# Minibinder design against PqqD

A loop histidine, flanked by nearby arginines, marks one end of the binding site on PqqD, the bacterial peptide chaperone of pyrroloquinoline quinone biosynthesis. From there the site runs along a β-strand to a helical surface. All structures and outcomes here are computed, not measured.

Target sequence: MTDKTTLKRPILSPHVRYRWDSLRRQHQLIFPEGMLILNPPSAAILTRCDGRPLDALMEDLVTEFPSAKPHDDVRDFLEEMTRRGFVHEADPDD

Starting 65-residue binder: QKTLSEQYVEAVDEILNDGSLSKKEKKARIDEVADEYAEKLNQQPEEIYKIYFGNKGGLLKFFLQ

Predicted starting complex, target first:
Amino acid sequence: MTDKTTLKRPILSPHVRYRWDSLRRQHQLIFPEGMLILNPPSAAILTRCDGRPLDALMEDLVTEFPSAKPHDDVRDFLEEMTRRGFVHEADPDD
Amino acid sequence: QKTLSEQYVEAVDEILNDGSLSKKEKKARIDEVADEYAEKLNQQPEEIYKIYFGNKGGLLKFFLQ
Repeated sequence: MTDKTTLKRPILSPHVRYRWDSLRRQHQLIFPEGMLILNPPSAAILTRCDGRPLDALMEDLVTEFPSAKPHDDVRDFLEEMTRRGFVHEADPDD
Repeated sequence: QKTLSEQYVEAVDEILNDGSLSKKEKKARIDEVADEYAEKLNQQPEEIYKIYFGNKGGLLKFFLQ
């Protein structure tokens, strides 16, 4: 059995933060080991990882990008972000 | 003495553990800490890990459709 689990309420991990760097015009993910420079699709997904339900995240993406079919790509991306420790399941109080 | 990483983690943890702050106040304060940390990282480029995500065709197609 694989231990793969689809997140219900994805949220950035406590020391992981998104920021927009206006000087460098970069989407950045900040964490204890350093920094990742994000492309626009990654930033769109990660800025919505605030503990909202996954369905709400998907719906918001489809609203902004109406021709999108995001489900598989977003799920794969969030699985990788979870594996790297950047995203996790929100606590009930989040 | 303390690394940039240790300074960042300690600053974030202090804010997270402050029971007098609301979630909104914690977010705002942590965002400020993250901004300061990011600028220090950019002054020490050998510590920057740059990885571009979403170059796989499916995710890029998602935004181009």

Mutations are always in the binder, and each mutant is built on the running best and compared with it.

## The binder's strand and flanking helices

Y52M/N55Q is expected to leave the complex about as strong as before. Y52 rests on target I37, whereas methionine only grazes target N39, and Q55 loses a faint touch on N39. The contacts given up seem to matter little, and the starting design stays.

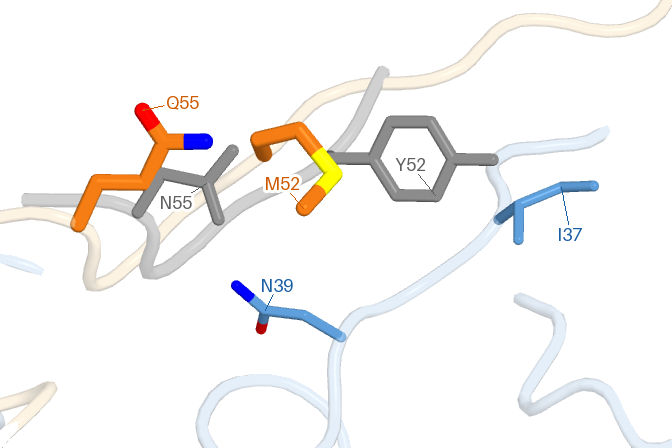
Y52M/N55Q near target I37 and N39, with old side chains in gray, new ones in orange and target residues in blue. These views use one predicted model apiece and draw its polar contacts as dashes; only those that persist from model to model count as bonds in the text.

The predicted affinity of N42D/Y49L trails that of the running best. D42 adds a salt bridge to target R24, but position 49 loses its backbone hydrogen bond to target M35. Neither the added charge pair nor new backbone bonds to target I37 appear to compensate.

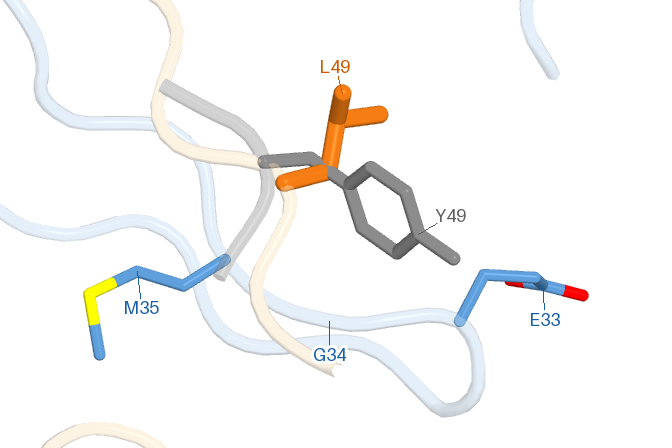
Y49L beside target E33, G34 and M35.

For A38I/I48P, the prediction is a large setback. A38 sits against target R19 and I30, and I48 just reaches M35. The mutant cannot be placed reliably, so its contacts are unknown. Isoleucine may crowd a tight spot, or proline may disrupt helix 3.

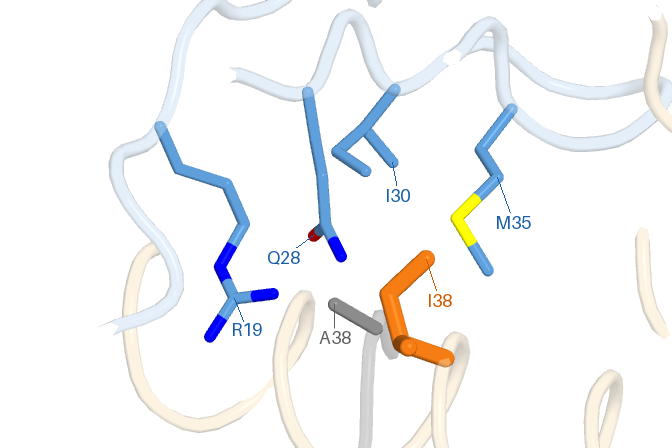
A38I with target R19, Q28, I30 and M35.

According to the structural model, F53K/L60Y increases binding. F53 leaves the hydrophobic patch of target L36, F77 and M81, and lysine merely brushes N39. However, binder Y52 now covers that patch, and binder K50 gains a backbone bond to target I37. Y60 lies on target P41, as leucine did. The strand may have settled into a better register, though neither mutation is tested alone. Both are carried forward.

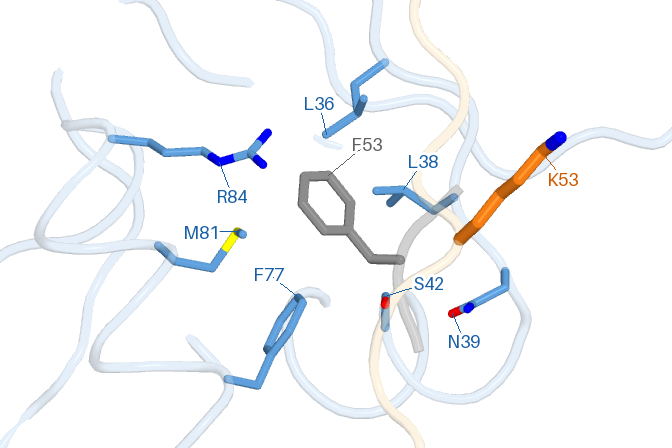
F53K near target L36, N39, S42, F77 and M81.

V9L/Y52W gives a predicted loss in affinity. L9 keeps valine's contacts with target H15 and P32. W52 retains target L36 and the backbone bond to I37 but gives up S42, F77 and M81, suggesting that the larger ring fits the patch poorly.

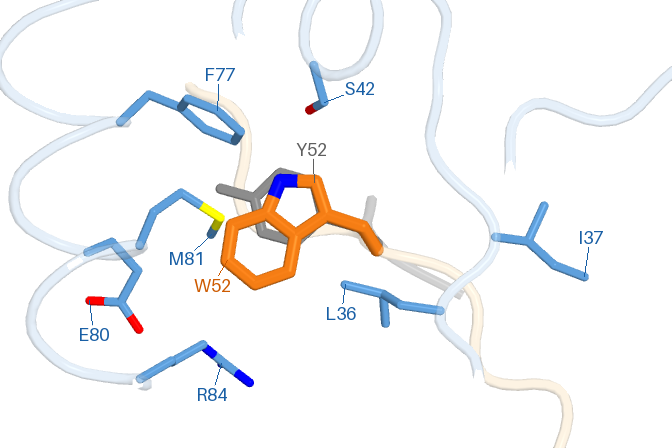
Y52W with target L36, I37, S42, F77 and M81.

With A34M/Y60M in place, modelled binding is much weaker. M34, in helix 2, extends from target R17 to R19, while position 60 slips from target P41 to N39. Crowding near the arginines or the lost packing on proline could be responsible.

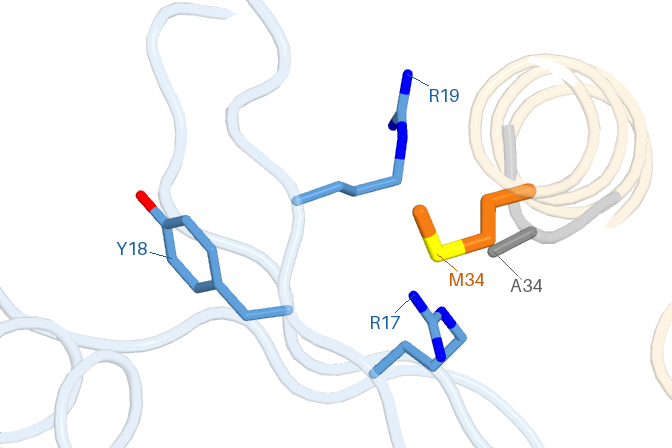
A34M beside target R17, Y18 and R19.

## Around target R24 and the strand edge

N42D/K50H is expected to weaken the complex greatly. D42 again pairs with target R24, but H50 loses the backbone bonds that K50 makes to target M35 and I37. Both aspartate mutants lose backbone bonding to M35, so the acid itself cannot be singled out.

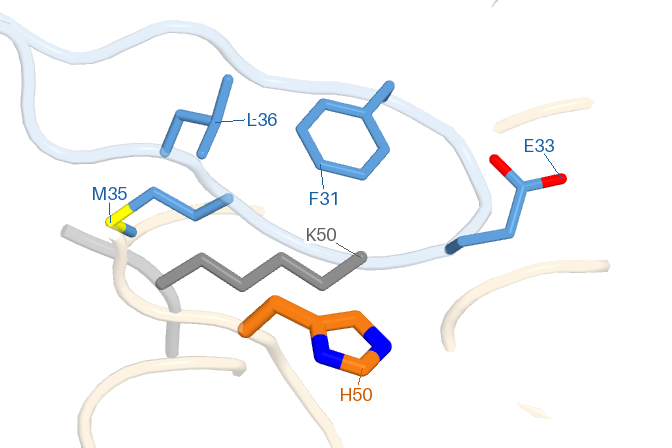
K50H near target F31, E33, M35 and L36.

The computed affinity of N42Y/G54Q exceeds that of the running best. Y42 keeps target R24, adds packing on M35 and hydrogen-bonds to Q26. Glycine 54 offers only a backbone bond to target N39, whereas glutamine packs on L36 and L38, pairs with the I37 backbone, and hydrogen-bonds to S42 and the N39 backbone. Both new side chains combine nonpolar surface with a polar tip, which plausibly suits these mixed surroundings. The pair joins F53K/L60Y in the running best.

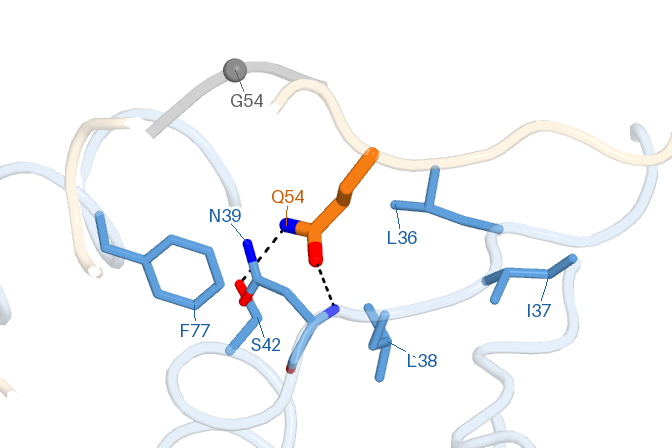
G54Q, with the old binder overlaid on the new pose, among target L36, I37, L38, N39 and S42.

The forecast for Y42A/F63Y is a major setback. Alanine gives up target M35 and Q26 and scarcely reaches R24. In helix 4, Y63 keeps target F65 but leaves P41 and A44, perhaps because its hydroxyl is unwelcome on that nonpolar surface.

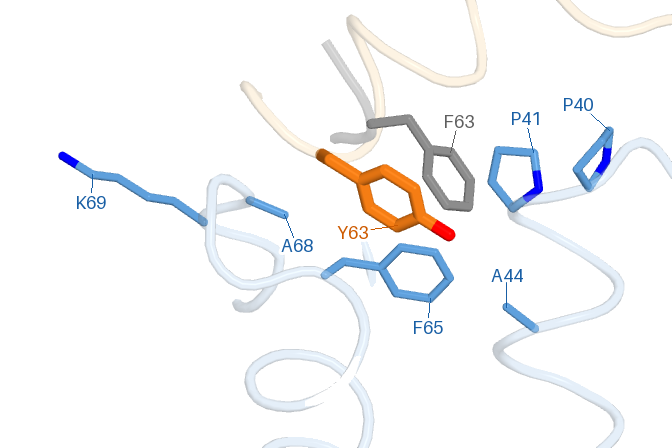
F63Y with target P41, A44 and F65.

In the model, Y42F/I51Q sharply decreases binding. Phenylalanine still lies on target R24 and M35 and adds Q28, but has no hydroxyl for Q26. Polar Q51 abandons isoleucine's hydrophobic contact with target I37, and binder Y52 loses its backbone bond to M35. Either mutation could explain the drop.

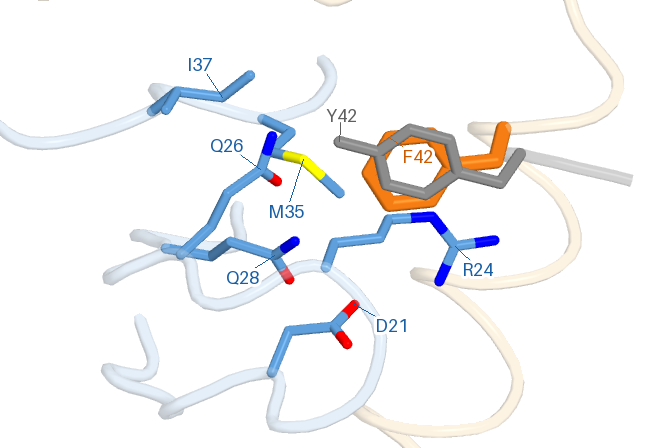
Y42F among target R24, Q26, Q28 and M35.

## The target's H15 and P32 loops

Y37A/N55Q shows a computed loss in affinity. Y37 packs on target I30 and hydrogen-bonds to the backbone of F31, P32 and G34, while alanine hardly reaches I30. Position 55 skims target N39 either way, making the missing tyrosine the likelier cause.

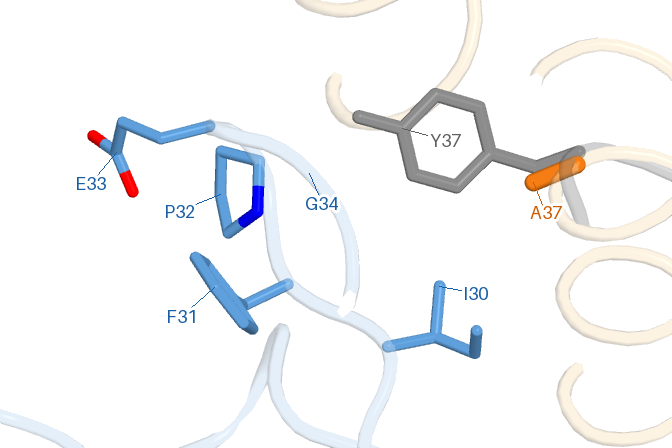
Y37A beside target I30, F31, P32 and G34.

With V12Y/Y42Q, predicted binding is weaker than for the running best. Y12 keeps target H15 and reaches R17, but binder Y8 loses target F31 and P32, possibly displaced by its larger neighbour. Q42 trades the bond to target Q26 for bonds to R24 and Q28, without rescuing the mutant.

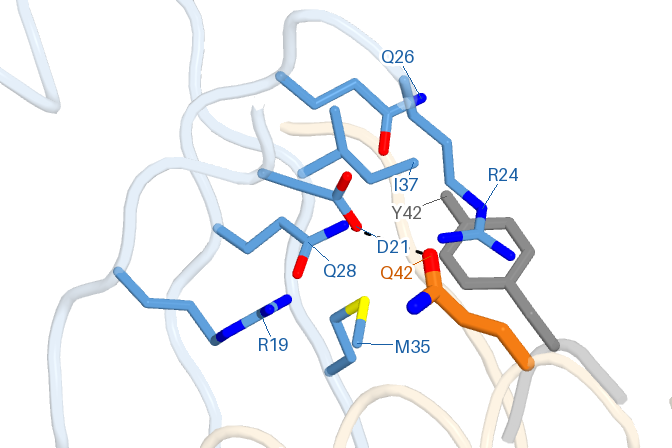
Y42Q with target R24, Q26, Q28 and M35.

Y8R/F62P is expected to weaken the complex severely. R8 keeps the backbone bond to target H15 and contact with I30, but loses packing on H15, F31 and P32. Proline, a poor helix former, leaves target A68 and P70 for P41. The binder shifts, and its Y37 loses the bonds to the P32 loop.

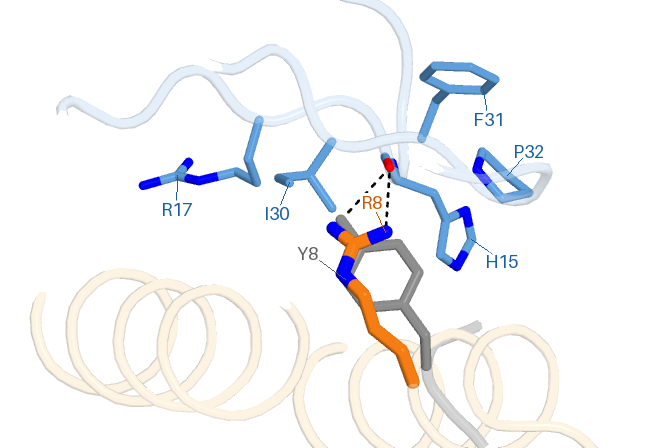
Y8R near target H15, I30, F31 and P32.

## Across the site

The modelled affinity of L16A/Q54H falls short of the running best. L16 has only a glancing contact with target P14 to lose. H54 touches target F77 but forfeits glutamine's packing on L36 and L38 and its bonds to I37, N39 and S42, which probably matters more.

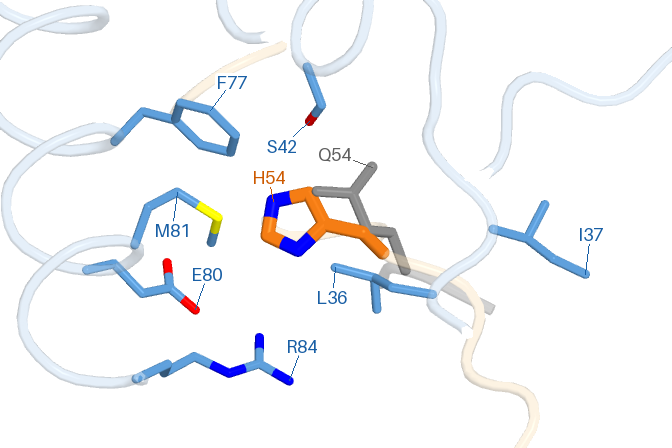
Q54H with target L36, I37, S42 and F77.

K23H/D35P is a large predicted setback. H23 loses a marginal contact with target D93. P35 touches target R19 but cannot replace aspartate's salt bridge. Binder A34 and A38 also come off the target's arginines, consistent with proline distorting helix 2.

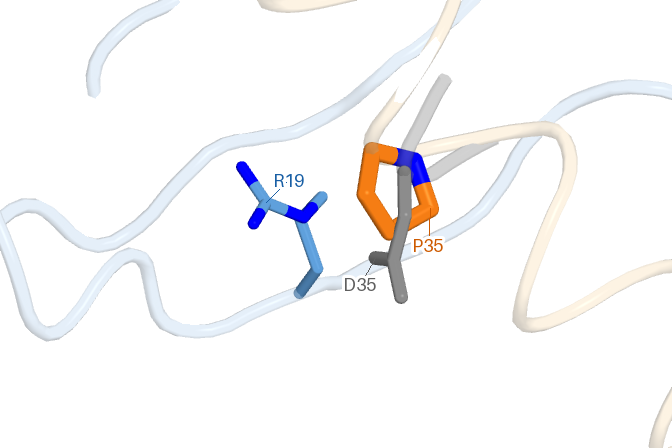
D35P beside target R19.

According to the model, Y8R/Y42M greatly decreases binding. R8 holds target H15 and I30 but again loses F31 and P32. M42 keeps target R24 and M35 without bonding to Q26. Both Y8R mutants fare badly, which points to the ring's importance, although each carries another mutation.

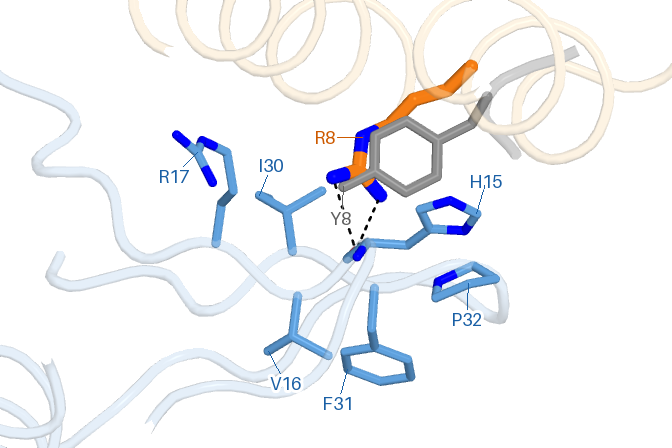
Y8R with target H15, I30, F31 and P32.

## The overall best design

The best design carries N42Y/F53K/G54Q/L60Y. It is predicted to bind far better than the start, with a confidently modelled interface.

Final sequence: QKTLSEQYVEAVDEILNDGSLSKKEKKARIDEVADEYAEKLYQQPEEIYKIYKQNKGGLYKFFLQ

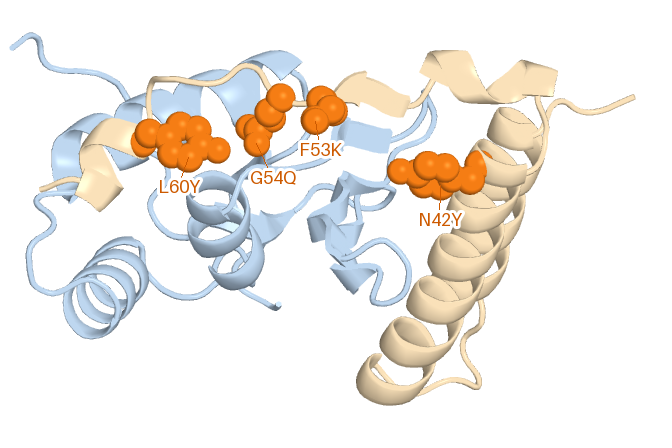
The whole final complex, with the target in pale blue, the binder in pale orange and side chains that differ from the start as orange spheres.

## What PqqD wants from a binder

Because mutations come in pairs, single-position preferences are inferences. The predictions favor tyrosines at binder positions 8 and 37, covering target H15 and the I30–G34 stretch, and at 42, where the ring packs on R24 and M35 while the hydroxyl reaches Q26. Along helix 2, they favor small residues at 34 and 38, with binder D31, D35 and E39 facing target R17, R19 and R24.

In the middle, the favored arrangement keeps backbone pairing with target M35 and I37, a hydrophobic side chain at binder 51, and glutamine at 54 bonding to target N39 and S42. Binder 53 need not be aromatic. In helix 4, binder L59, Y60, F62 and F63 supply the nonpolar surface that covers target P41, F65, P70 and F77.

The predictions argue against prolines within the helices, extra bulk at 34 or 38, tryptophan at 52, and replacing the tyrosines at 8, 37 or 42. An added salt bridge does not appear to make up for lost backbone pairing.